User: What is the target?

Expert: It is a Comamonadaceae protein containing the LigA subunit domain of the extradiol ring-cleavage dioxygenase LigAB. All structures and binding outcomes here are computed, not measured.

User: The target sequence is: MNAIKQAKNHIAKNPFTESAKTFADLVLSLESQEPFRLERLYELDLGDFDLALAMLKEWRLERYYAGKAKLYDFALQLNQLDTTTAQPAETAPTR
The starting 75-residue minibinder is: GLSDDEIVRIAARAAREVFGLSDDATAKAHVGRKGDNIRVHLTFEDDDKLYIANYRVDVNTDEITRLYIDVDDLD

A model of the two together, with the target as the first chain:
Amino acid sequence: MNAIKQAKNHIAKNPFTESAKTFADLVLSLESQEPFRLERLYELDLGDFDLALAMLKEWRLERYYAGKAKLYDFALQLNQLDTTTAQPAETAPTR
Amino acid sequence: GLSDDEIVRIAARAAREVFGLSDDATAKAHVGRKGDNIRVHLTFEDDDKLYIANYRVDVNTDEITRLYIDVDDLD
């Protein structure tokens, strides 16, 4: 299972949540050497925590470079779009 | 200006056209507002793909600009 791809899909589906912000900051920290507060991981629910750990484990490997690049670029995009007031909505036409 | 619902409908229609999705494709949308910046993040999920689009909306002109698109396999 590719946790790096799963992490990108997860945060893309819920981009303005605190969980998505935590994942984005973690990814940016991995490549930028900026500090990341580990307590933020413990604020995630258990499923997101497990995914973050799986992503970190894969990030150590000398592979997955395309997925790493895509996730990093998306994290940068989220950081530039970061808003504190976002709310989910559905857009399907109704009959 | 346009309401959030109107902005999302316009952005979702534009995204469906770019991705070649049907008019019935359901988007999950997130609208963010910070000062004069309105951002719309859209996802569509189809069989085994996730379609991702981000738009900026100008609060004064109601122009919608695409900032980001991507398609990922969910497999």
Where is the site?

Expert: It spans target helices around K5–K13 and K70–L81, the P15–F16 loop and the D82–T94 tail. The starting binder has no reliable pose.

User: True or false: R39A, in binder strand 2, would outperform the start in predicted binding.

Expert: True, and it becomes the working design. A39 rests against target L81, which probably suits a small nonpolar neighbor better than a long charged one.

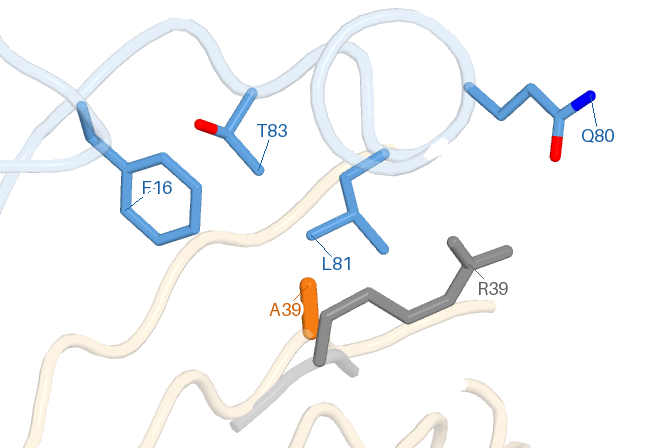
R39A, with the old side chain gray, the new orange, and target residues including F16 and L81 blue. Dashes in these pictures mark polar contacts in a single prediction; only those that persist from model to model count as bonds in the text.

User: Binder loop residue L74 grazes target N9 and K13. Predict the consequence of L74F for engagement.

Expert: Probably much weaker engagement. No dependable pose remains, which such light contacts hardly explain.

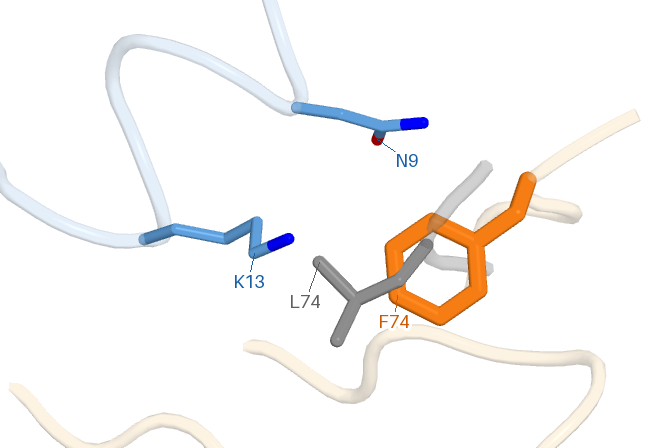
L74F with target N9 and K13.

User: K34, in binder strand 1, forms a salt bridge with target D82. Does K34R enhance affinity?

Expert: No, predicted affinity is diminished, and the pose becomes uncertain. The charge is conserved, so lysine's shape may matter.

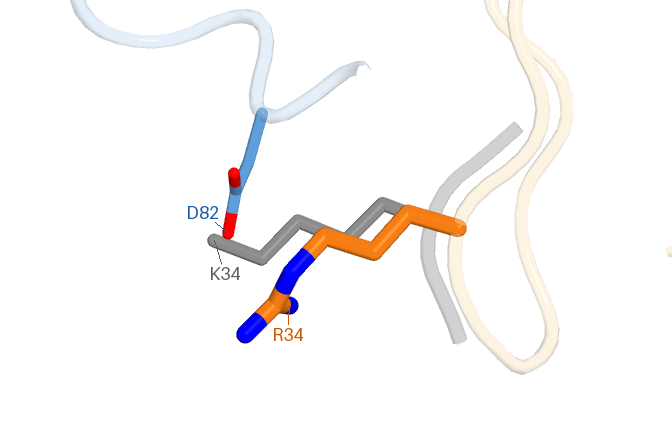
K34R with target D82.

User: On that strand, V31 brushes target T85 and Q87. Is binding worse or better with V31L?

Expert: Better, as modelled, so the working design takes it. L31 lightly meets target F16 and Q87. Its longer reach may help, though the contacts are thin evidence.

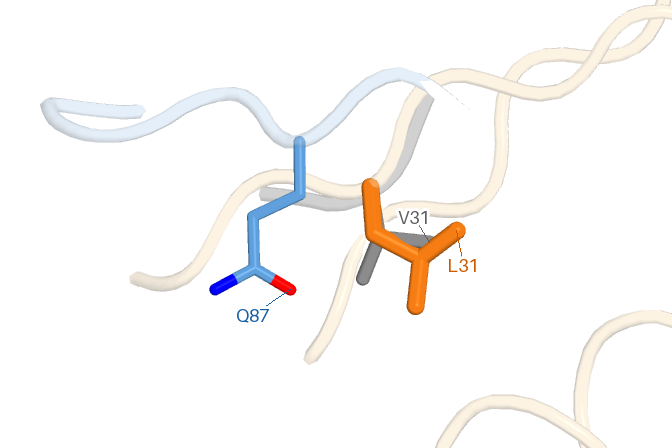
V31L with target Q87.

User: Besides L31, binder loop residue D23 skims target T94, and N54 in strand 3 lies against target L81. Classify the effect of D23N, L31W and N54I together on binding.

Expert: Decreased, by prediction. N23 makes no lasting contact, W31 grazes target F16 and the tail, and I54 keeps target L81. No single substitution can be blamed.

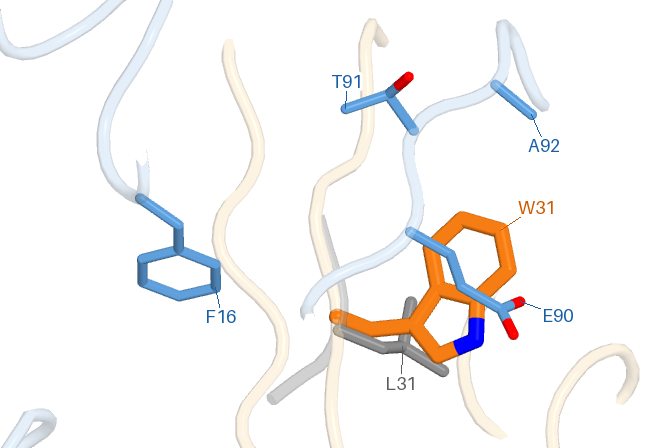
L31W with target F16 and T91, the old binder overlaid on the new pose.

User: G32, in binder strand 1, just reaches target F16 and A86. True or false: G32E would outperform the working design.

Expert: False, it is expected to underperform badly, with no convincing pose. There may be no room for a charged side chain.

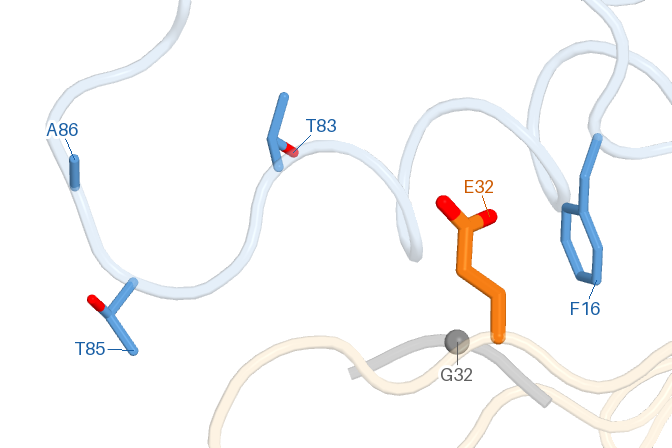
G32E with target F16 and A86.

User: Nearby, binder H30 leans on target P15 and F16. What does H30N do to engagement?

Expert: Predicted engagement weakens. N30 keeps both partners, and binder K28 gains a hydrogen bond to the backbone of target K13. Histidine's ring may cover this nonpolar patch better.

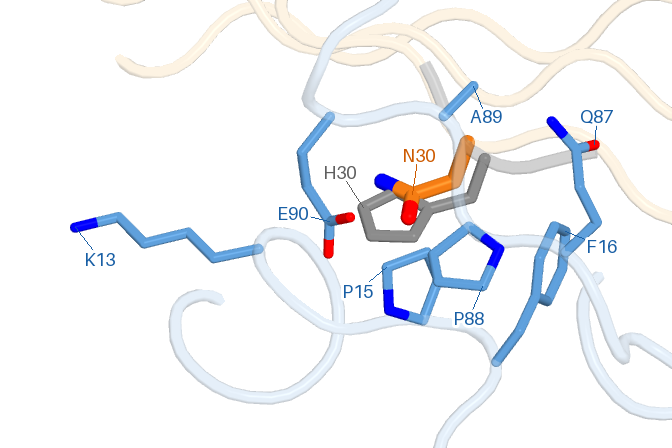
H30N with target K13, P15 and F16.

User: K28, in binder strand 1, has no persistent target contact. Does K28Q show enhanced affinity?

Expert: No, computed affinity is comparable, so K28 stays. Q28 only skims target A89 and E90, probably too lightly to matter.

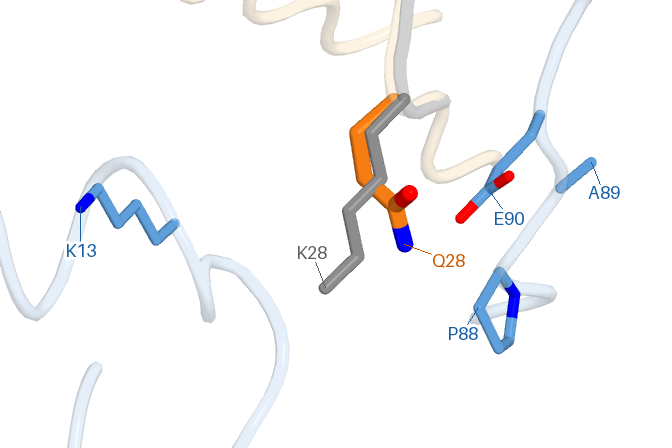
K28Q with target A89 and E90.

User: Y68, in binder strand 4, sits against target F74 and Q77. Is binding worse or better with Y68F?

Expert: Far worse, as predicted. F68 keeps both contacts, while binder D72 loses its packing against target K8 and binder D73 gains a backbone hydrogen bond to target K5. That does not readily explain so large a drop.

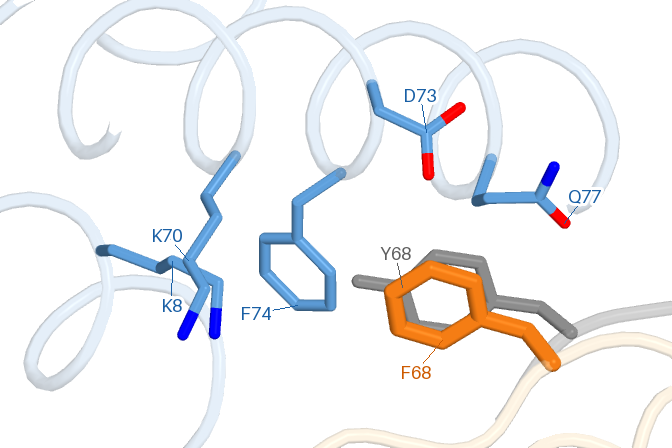
Y68F with target F74 and Q77.

User: Binder D5, in helix 1, lacks stable contacts, loop residue T26 brushes target P93, and N54 meets target L81. Classify binding with D5K, T26P and N54L.

Expert: Sharply decreased in the prediction. K5 and P26 hold no contact, L54 keeps target L81, and binder H41 loses its hydrogen bond to the backbone of target A12. That loss may contribute, but its cause is not isolated.

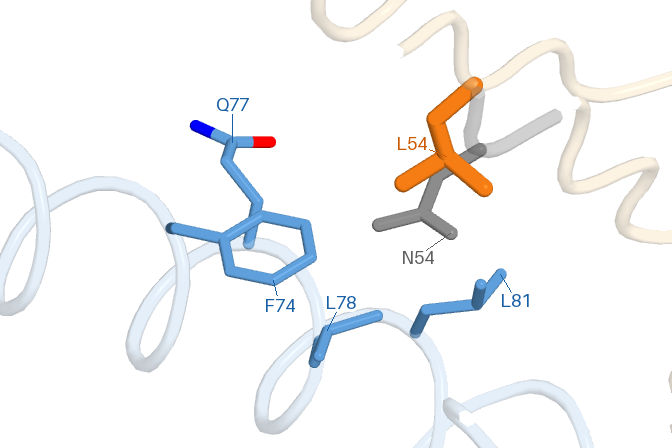
N54L with target L78 and L81.

User: Binder L31 grazes target F16 and Q87, T43 in strand 2 grazes target A12, and Y68 meets target F74 and Q77. True or false: L31S, T43V and Y68F together would beat the working design.

Expert: False, predicted binding is far poorer. S31 skims target L81, D82 and T85, V43 presses on target A12, and F68 keeps its partners. The pose shifts, gaining hydrogen bonds to target Q77 but losing a hydrogen bond and salt bridge to target K70, perhaps a poor trade.

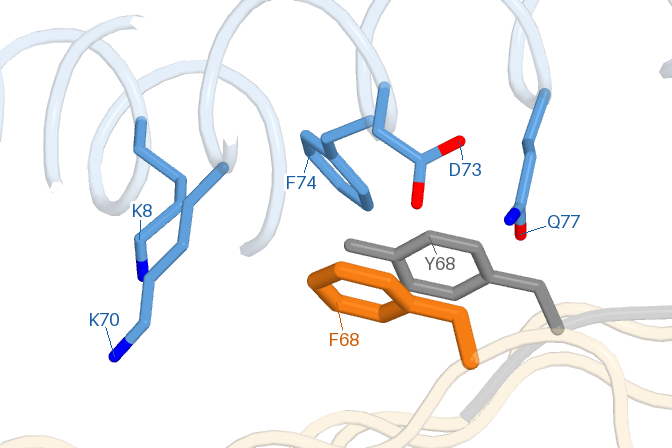
Y68F with target K70, F74 and Q77.

User: In the binder's strands, R33 brushes the target's tail, E45 pairs with target K13, and D72 with target K8 and K70. Predict engagement with R33L, E45W and D72K.

Expert: Probably far weaker, with no trustworthy pose. Removing salt bridges and placing lysine among lysines are plausible causes, though they cannot be separated.

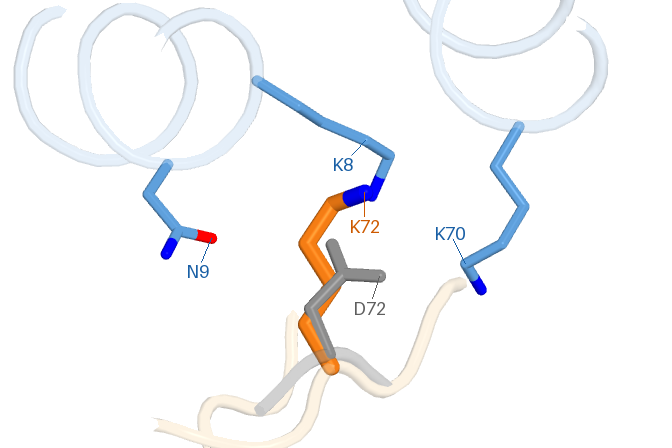
D72K with target K8 and K70, the variant overlaid on the earlier pose.

User: H41, in binder strand 2, bonds to the backbone of target A12 and contacts target A12, P15, F16 and F74. Binder T26 and N54 still meet target P93 and L81, respectively. Do T26P, H41N and N54L enhance affinity?

Expert: Yes, modelled affinity is enhanced, and all three carry forward. P26 grazes target T91, N41 keeps the hydrogen bond and target P15 and F16, and L54 spreads across target Q77, L78 and L81. Binder R56 and L67 also close on L81, so better nonpolar burial may help. T26P and N54L fared badly alongside D5K, which suggests their company matters.

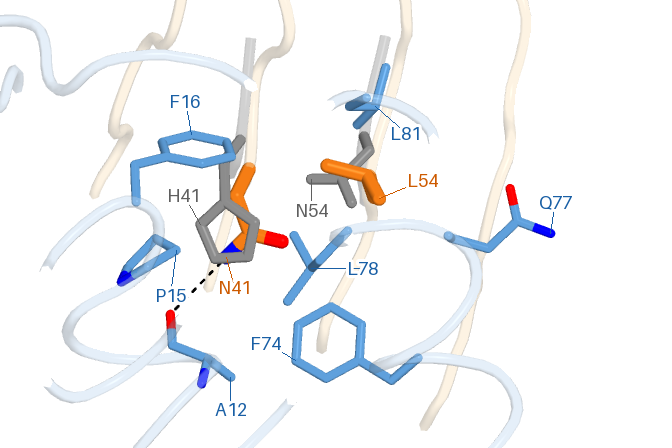
H41N and N54L with target A12, F16, L78 and L81.

User: L50, in binder strand 3, rests on target N9 and K13. Is binding worse or better with L50F?

Expert: Predicted binding is better, and the working design adopts it. F50 adds target A12, probably covering more of the helix with its ring. Binder H30 gains a hydrogen bond to the backbone of target K13, while binder N41 and I52 reach target F74 and K8, respectively.

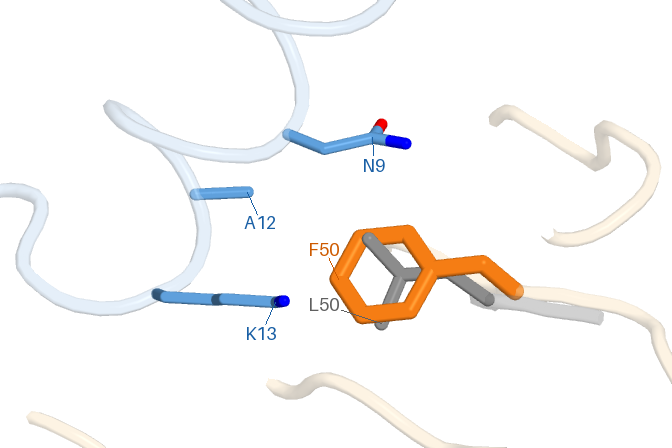
L50F with target N9, A12 and K13.

User: Binder loop residue D24 lies against target P93. Classify the effect of D24S on binding.

Expert: Essentially unchanged, as computed, so D24 stays. S24 has no lasting partner, suggesting this contact is dispensable.

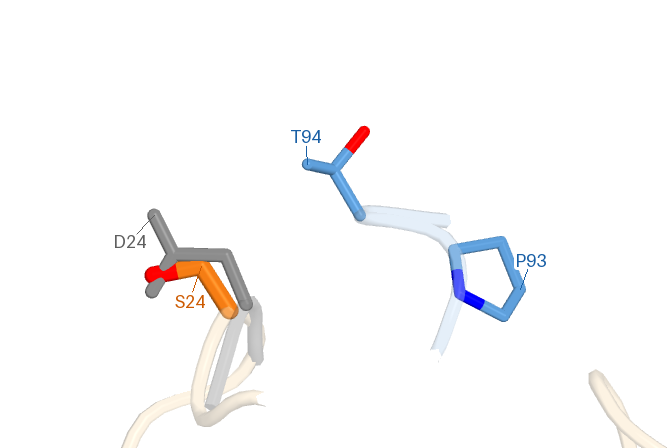
D24S with target P93 and T94.

User: Binder Y68 now contacts target K70, D73 and F74 and hydrogen-bonds to K70's backbone. True or false: Y68F would outperform this working design.

Expert: False, the two are predicted to roughly tie, and Y68 stays. F68 keeps the packing without the bond. The same substitution was costly earlier, so the hydroxyl's value seems to depend on the surrounding interface.

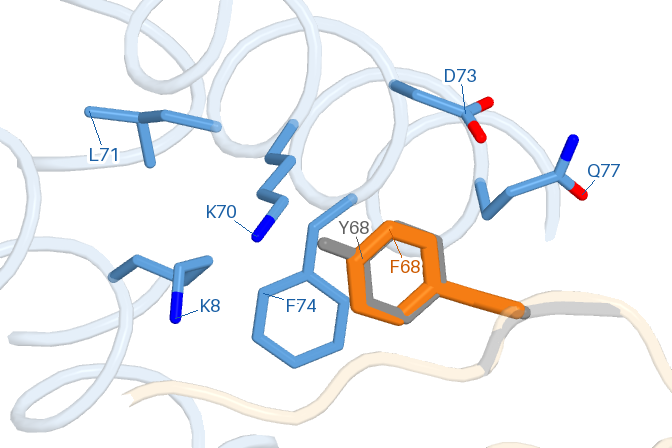
Y68F with target K70, D73 and F74.

User: Binder D24 meets target P93, F50 covers target N9, A12 and K13, and L67 in strand 4 touches target Q77 and L81. Predict engagement with D24H, F50S and L67H.

Expert: Probably much weaker. H24 skims target P93 and R95, S50 loses contact, and H67 hydrogen-bonds to target Q77 but leaves L81. Lost nonpolar packing is a likely reason, though each substitution's share is unknown.

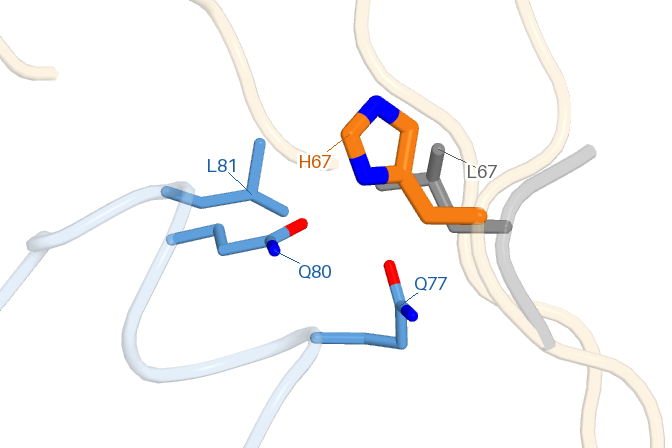
L67H with target Q77 and L81.

User: Which design is best overall?

Expert: The one carrying T26P, V31L, R39A, H41N, L50F and N54L, predicted to bind far better than the start and in a well-defined pose: GLSDDEIVRIAARAAREVFGLSDDAPAKAHLGRKGDNIAVNLTFEDDDKFYIALYRVDVNTDEITRLYIDVDDLD

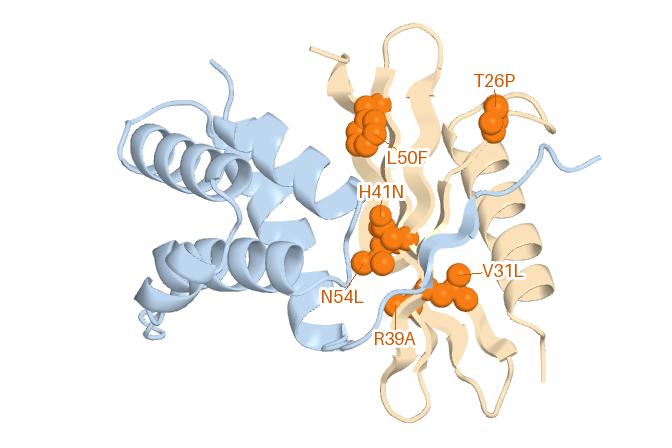
The final complex, with the target pale blue, the binder pale orange and side chains that differ from the start as orange spheres.

User: What does this target want from a binder?

Expert: The predictions favor a sheet with nonpolar side chains facing the target's helices: small A39 against target F16 and L81, leucines at binder 54 and 67 around target L81, aromatic F50 over target A12, and a ring at binder 68 against target F74, with tyrosine the safer choice.

They also favor polar H30 and N41 on the binder, covering target P15 and F16 while bonding to nearby backbone. Binder A27, A29 and L31 pair backbone to backbone with the target's tail. Charges are complementary, with binder K34 facing target D82, and binder D70 and D72 facing target K8 and K70.

They disfavor arginine at binder 34 or 39, glutamate at 32, asparagine at 30 and phenylalanine at 74. Reversing the charge at binder 72 or making 50 and 67 polar also looks unfavorable, though that evidence comes only from combined substitutions.